The binder covered a surface of helix and neighbouring loops on the target, a RelE/ParE family toxin from a type II toxin-antitoxin system of Peptoniphilaceae. All structures and binding outcomes were computed, and none was measured.

Target sequence: MIIKYANKKIEKVCLDLDYAKRKYPEKIAKELHKAKNFIISSETLLDVMNYKPYNFHDLKGDRKGQYAIDIGGRKGGYRLICSFQEEKEIVFAESIKITEIILKEMGNHYE

Starting design, a 79-residue minibinder: NSEEEEEDERRFEKLIERVREKIKEGTMSARDMYEFVKAQLDFLRKYPDSPNARRYRDIAKELSEEYLRQREERERRQQ

Structure prediction before any mutation:
Amino acid sequence: MIIKYANKKIEKVCLDLDYAKRKYPEKIAKELHKAKNFIISSETLLDVMNYKPYNFHDLKGDRKGQYAIDIGGRKGGYRLICSFQEEKEIVFAESIKITEIILKEMGNHYE
Amino acid sequence: NSEEEEEDERRFEKLIERVREKIKEGTMSARDMYEFVKAQLDFLRKYPDSPNARRYRDIAKELSEEYLRQREERERRQQ
């Protein structure tokens, strides 16, 4: 898939592992870079959605219209927040056709 | 437990067959496809170690491709 970055902060974290290690625990920084590389190597969004360790899901409330994947597991880990140009129905219904993802930020996992 | 998993599996298998029929008939909507993909992902979240996990992922990919192919064909015919 093609990755777009919503801002320079998330871009630098995803492209510079040493910078990521200064901002996050080393395990989390490494897991983020593995997830980024997995997304790049995936042909479609459906491939990412089906990779169970990442637990791809839509968000509610203040983040409605955004999505997350788990980084470093569901408990005590982080979420990689992402979005798409498409509306939610199309994101799922046409996930095999979606080849671009917008990475937005790393958030704490508080679910 | 295995009884709940078997029941959920039967329900999902029936959903697969209904989706195949709708695609064949040309009556599958974007909403129907959204609900199917969500159901497939929800099943795998609930049963991550299912022996059918790979097969269900492959089916979802197959049916997504078929749905899009037929919708594109319908759109061309209406031009």

Each variant was made by mutating the running best, initially the starting design, and only predicted improvements were carried forward.

## Variant 1: Leu68Asp

Leu68, in the binder's third helix, rested against target Glu94, Ile96 and Lys97. Relative to the running best, Leu68Asp greatly weakened the predicted association. Aspartate still touched Ile96 and Lys97, and binder Glu72 gained a salt bridge to Lys97. Replacing a hydrophobic group with a carboxylate near Glu94 probably outweighed that gain.

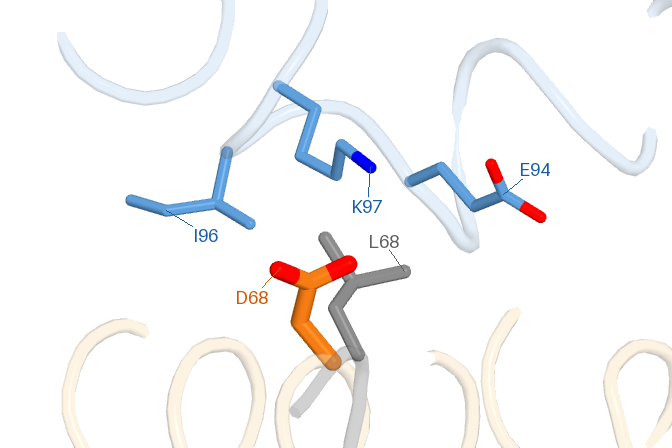
Leu68Asp with target Glu94, Ile96 and Lys97, showing the old side chain in gray, the new in orange and target residues in blue. In every panel, a dashed line is a polar contact in that particular model; the text follows the consensus of the predictions, so the two can differ.

## Variant 2: Arg45Gln/Lys61Ala

Binder Arg45, in the second helix, hydrogen-bonded to target Asn55 and the Phe56 backbone, while Lys61, in the third, lay against target Ile96. All told, Arg45Gln/Lys61Ala was predicted to bind more weakly. Gln45 kept only the Asn55 bond, Ala61 scarcely reached the target, and binder Leu68 lost Ile96. Either shortening could have been responsible.

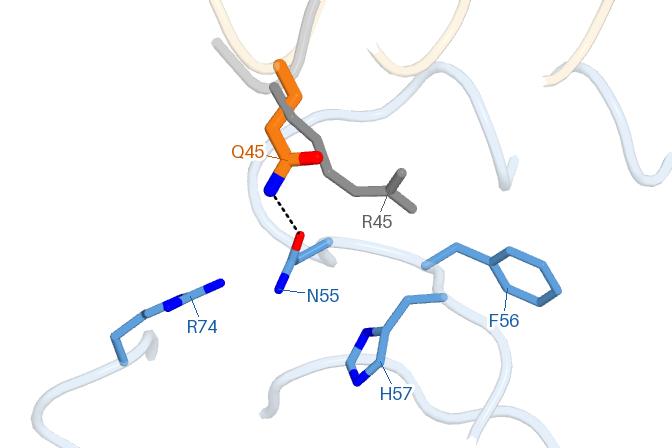
Arg45Gln with target Asn55, Phe56, His57 and Arg74.

## Variant 3: Ser64Asp

Ser64, in the binder's third helix, sat against target Ile96. The call for Ser64Asp was that predicted binding fell sharply. No reliable bound arrangement emerged, which suggested that a larger, charged group fitted poorly beside the hydrophobic isoleucine.

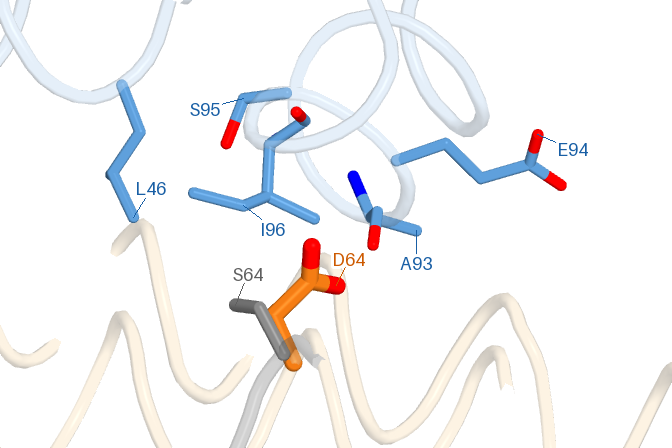
Ser64Asp laid onto the earlier design's pose, with target Leu46, Ala93, Glu94, Ser95 and Ile96.

## Variant 4: Arg57Gln/Tyr67Trp

In the binder's third helix, Arg57 contacted target Asn50, and Tyr67 grazed target Ala93. Arg57Gln/Tyr67Trp registered higher predicted affinity and became the running best. Gln57 still met Asn50, and Trp67 lay across Ala93 and Glu94, although binder Arg31 lost its backbone hydrogen bond to target Glu89. The broader indole ring plausibly helped, but neither mutation was tested alone.

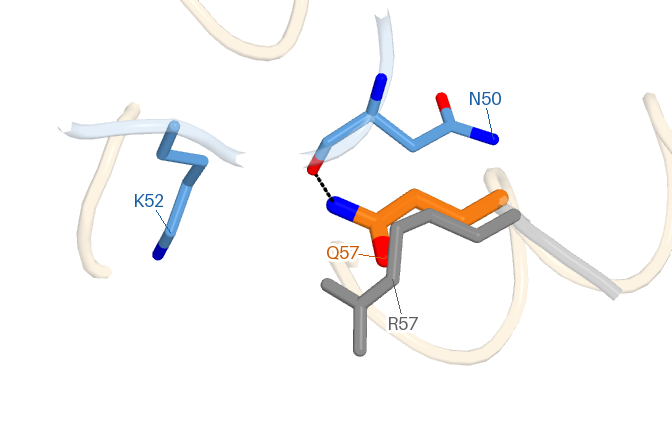
Arg57Gln with target Asn50 and Lys52.

## Variant 5: Arg45Asn

Binder Arg45 now hydrogen-bonded to target Asn55 and touched target His57. Set against Arg45Asn, the running best was predicted to remain the better binder. Asparagine kept the Asn55 bond but not the His57 contact, and binder Lys61 lost a salt bridge to target Asp47. Arginine's reach or charge appeared to matter.

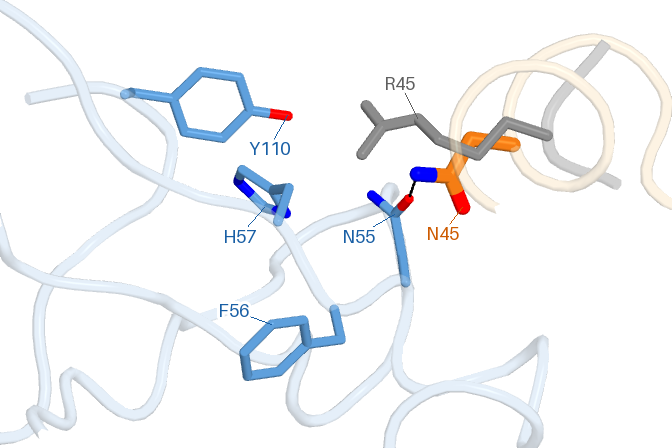
Arg45Asn with target Asn55, Phe56, His57 and Tyr110.

## Variant 6: Gln57Asn

Binder Gln57 leaned on target Asn50. Relative to the running best, Gln57Asn markedly weakened the modelled association. The shorter amide kept that contact and even added a hydrogen bond to the Asn50 backbone, so the contacts did not explain the loss. Asparagine's lower helix propensity may have contributed.

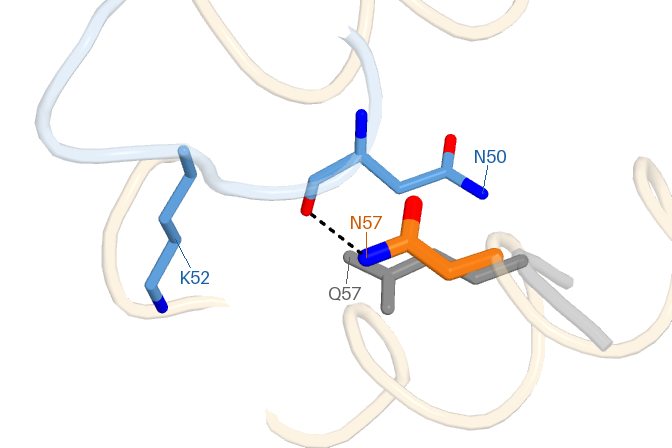
Gln57Asn with target Asn50 and Lys52.

## Variant 7: Arg31Met

Arg31, in the binder's second helix, formed a salt bridge with target Glu89. Overall, the Arg31Met variant was expected to bind more weakly. Methionine still touched Glu89 and hydrogen-bonded to it through the binder backbone, but this apparently did not make up for the lost charge pairing.

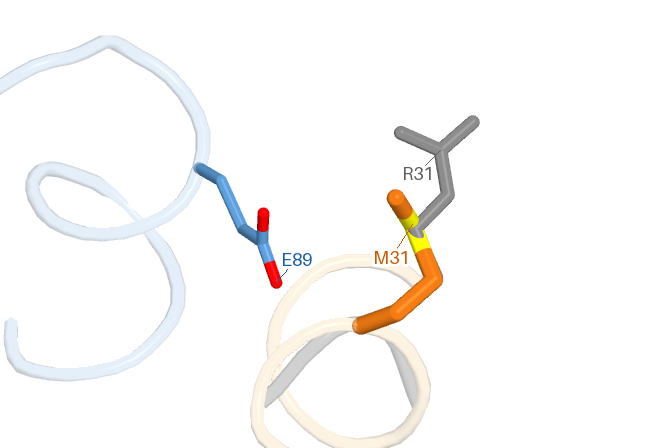
Arg31Met with target Glu89.

## Variant 8: Trp67Ile

Binder Trp67 covered target Ala93 and Glu94. For Trp67Ile, the call was a steep drop in predicted binding. The complex could not be modelled with confidence. A compact, branched side chain probably could not span this loop as an aromatic ring did.

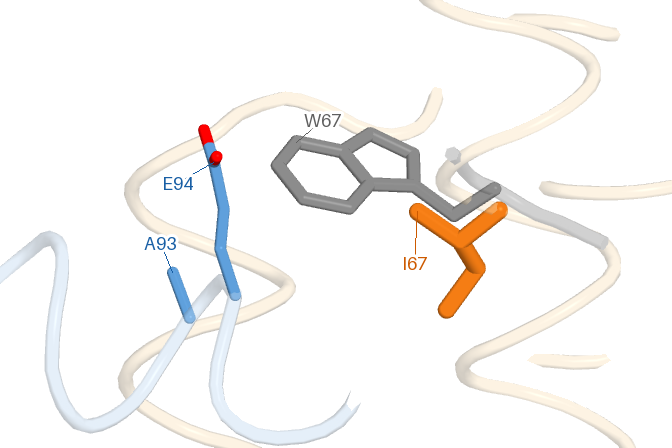
Trp67Ile with target Ala93 and Glu94.

## Variant 9: Gln40Gly/Gln57Ala

Gln40, in the binder's second helix, hydrogen-bonded to target Asn50, which binder Gln57 also touched. Gln40Gly/Gln57Ala registered much lower predicted affinity. Ala57 still reached Asn50, whereas Gly40 made no lasting contact. The missing bond and glycine's tendency to loosen helices were plausible causes, although the mutations were not separated.

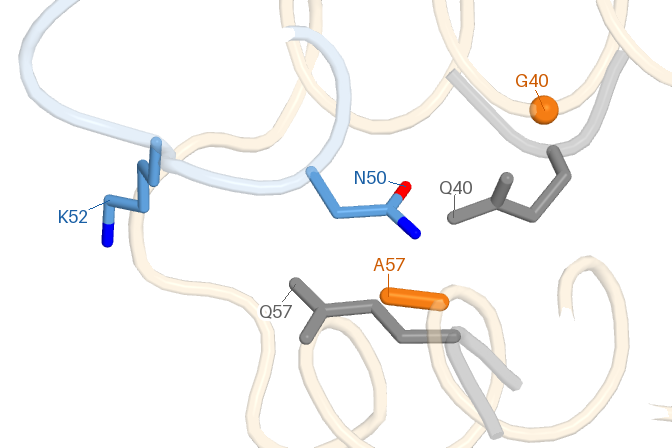
Gln40Gly/Gln57Ala with target Asn50 and Lys52.

## Variant 10: Leu41Phe/Ala60Tyr

Binder Leu41, in the second helix, nestled against target Met49 and Phe92, and Ala60, in the third, brushed target Leu46. Had Leu41Phe/Ala60Tyr been adopted, predicted binding would have fallen far below that of the running best. No dependable binding mode was found. Either aromatic ring, or both, may have crowded the interface.

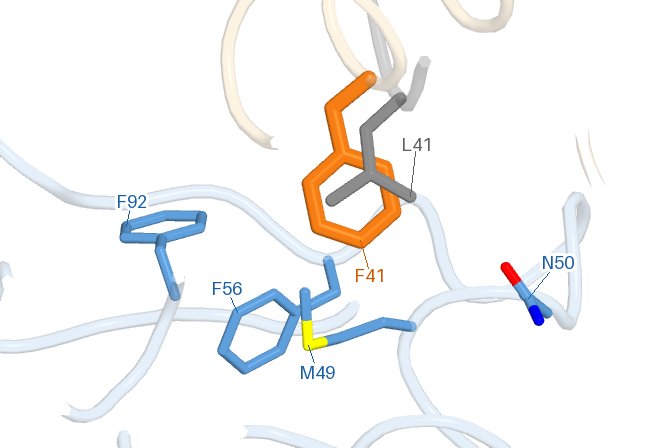
Leu41Phe with target Met49, Asn50, Phe56 and Phe92.

## Variant 11: Glu72Lys

Glu72, in the binder's third helix, had no persistent contact with the target. Relative to the running best, Glu72Lys left the predicted association essentially unaltered, and it was not kept. Lysine found no stable partner either, which probably explained why the charge reversal was tolerated.

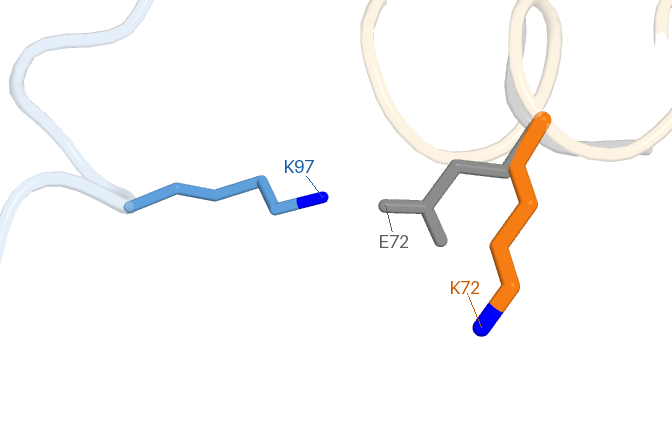
Glu72Lys with target Lys97.

## Variant 12: Leu41Lys

Binder Leu41 occupied the hydrophobic patch formed by target Met49 and Phe92. All told, the Leu41Lys variant was predicted to bind far more weakly. It could not be placed reliably on the target, consistent with the cost of burying a charge among nonpolar side chains.

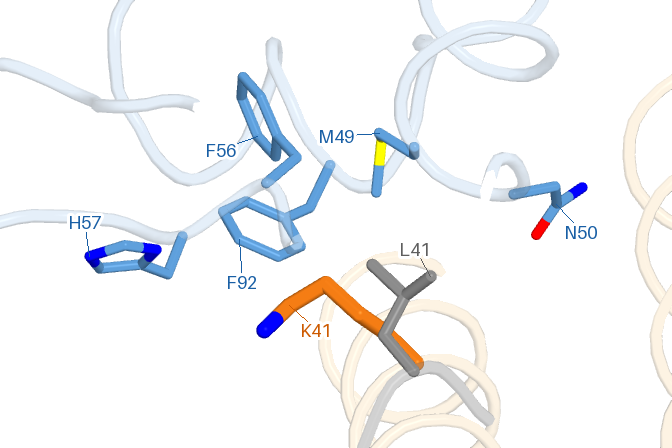
Leu41Lys with target Met49, Asn50, Phe56, His57 and Phe92.

## Variant 13: Leu44Glu

Leu44, in the binder's second helix, only skimmed target Asn50. The call for Leu44Glu was that computed binding went down substantially. Glu44 hydrogen-bonded through its backbone to target Lys52, but binder Gln40, Lys61 and Ser64 lost their respective interactions with target Asn50, Asp47 and Ile96. Leucine may have helped to seat both helices.

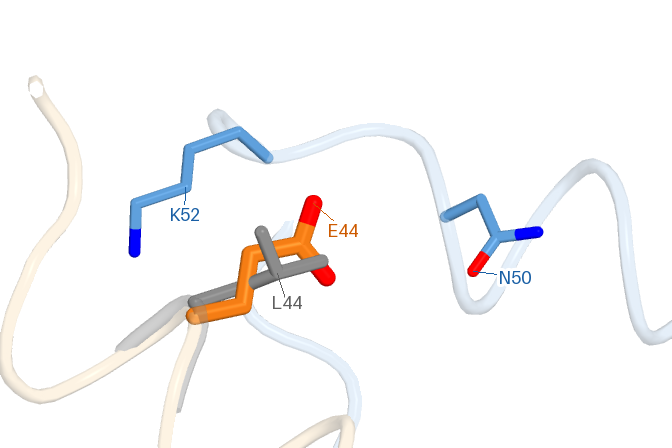
Leu44Glu with target Asn50 and Lys52.

## Variant 14: Tyr34Glu

Tyr34, in the binder's second helix, lay against target Lys88, Glu89 and Phe92. Tyr34Glu registered higher predicted affinity and became the running best. Glutamate touched only Phe92, while binder Arg31 and Val37 lost packing against Glu89 and Phe92, respectively. Binder Arg45 traded its hydrogen bond to target Asn55 for packing against Lys52 and Asn55. These changes offered no clear explanation for the gain.

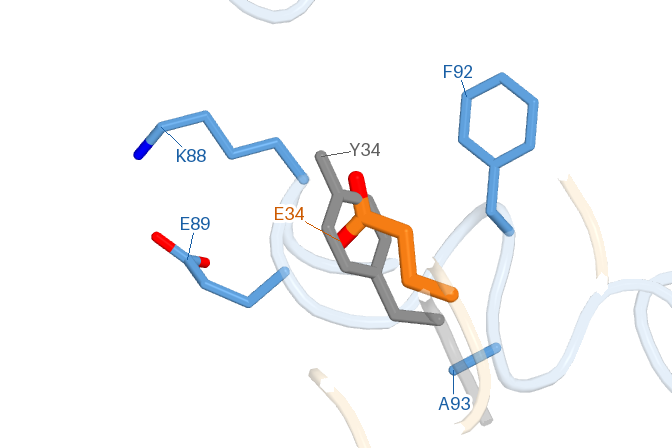
Tyr34Glu with target Lys88, Glu89, Phe92 and Ala93.

## Variant 15: Glu34Phe/Arg45Asn

Binder Glu34 touched target Phe92, while binder Arg45 hydrogen-bonded to the target backbone at Met49 and Phe56 and lay along Lys52 and Asn55. Set against Glu34Phe/Arg45Asn, the running best was predicted to be much the better binder. Phe34 recovered the contacts of the earlier tyrosine, and Asn45 bonded to Asn55 and Phe56 but lost Met49 and Lys52. Both the restored ring and the shortened side chain may have contributed, in line with earlier variants.

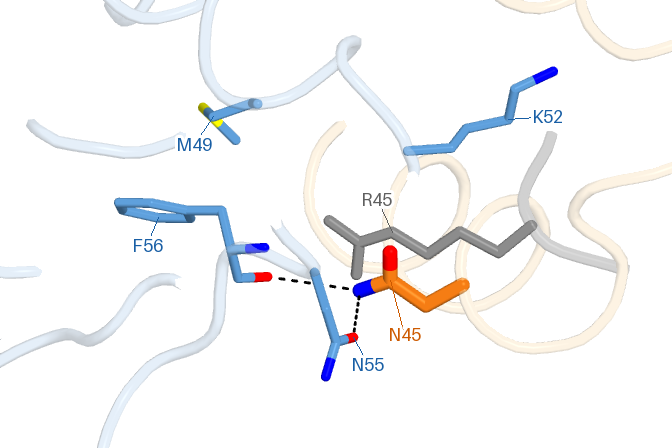
Arg45Asn with target Met49, Lys52, Asn55 and Phe56.

## Variant 16: Lys38Ser

Lys38, in the binder's second helix, formed a salt bridge with target Asp58 and rested on target Phe92. Relative to the running best, Lys38Ser severely weakened the predicted association. Serine lost the bridge and hardly reached Phe92, and binder Glu34 came close to the like-charged target Glu89. Lysine probably served through both its charge and its long aliphatic stem.

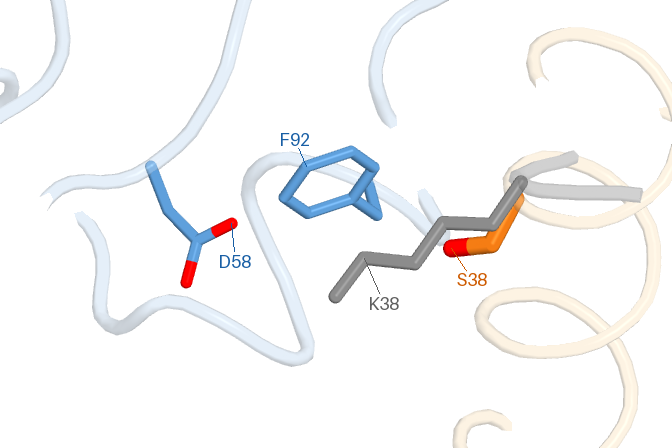
Lys38Ser with target Asp58 and Phe92.

## Final design and target preferences

The best design overall carried Tyr34Glu/Arg57Gln/Tyr67Trp. It was predicted to bind far better than the starting design, and its interface was modelled with confidence.

Final sequence: NSEEEEEDERRFEKLIERVREKIKEGTMSARDMEEFVKAQLDFLRKYPDSPNARRYQDIAKELSEEWLRQREERERRQQ

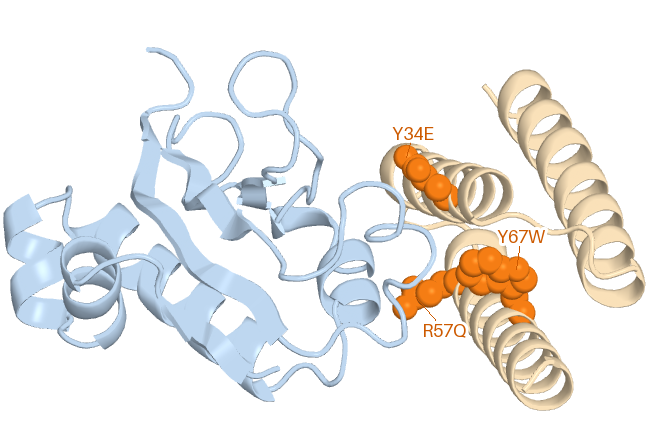
The final complex, with the target in pale blue, the binder in pale orange and the side chains changed from the start as orange spheres.

On the binder's second helix, the predictions favored leucine at 41 against target Met49 and Phe92, and leucine at 44 beside Asn50. Long, positive side chains flanked these, with Lys38 reaching target Asp58 and Arg45 reaching the target backbone. Glutamate was preferred to tyrosine at 34 and arginine to methionine at 31, and a hydrogen-bonding glutamine at 40 was probably useful.

On the third helix, they favored tryptophan at 67 over target Ala93 and Glu94, a small neutral residue at 64 beside Ile96, leucine at 68, and glutamine over asparagine at 57. Position 72 accepted either charge. The predictions argued against lysine at 41, acidic residues at 44, 64 or 68, shorter side chains at 38 or 45, and aromatic bulk added at 41 and 60 together.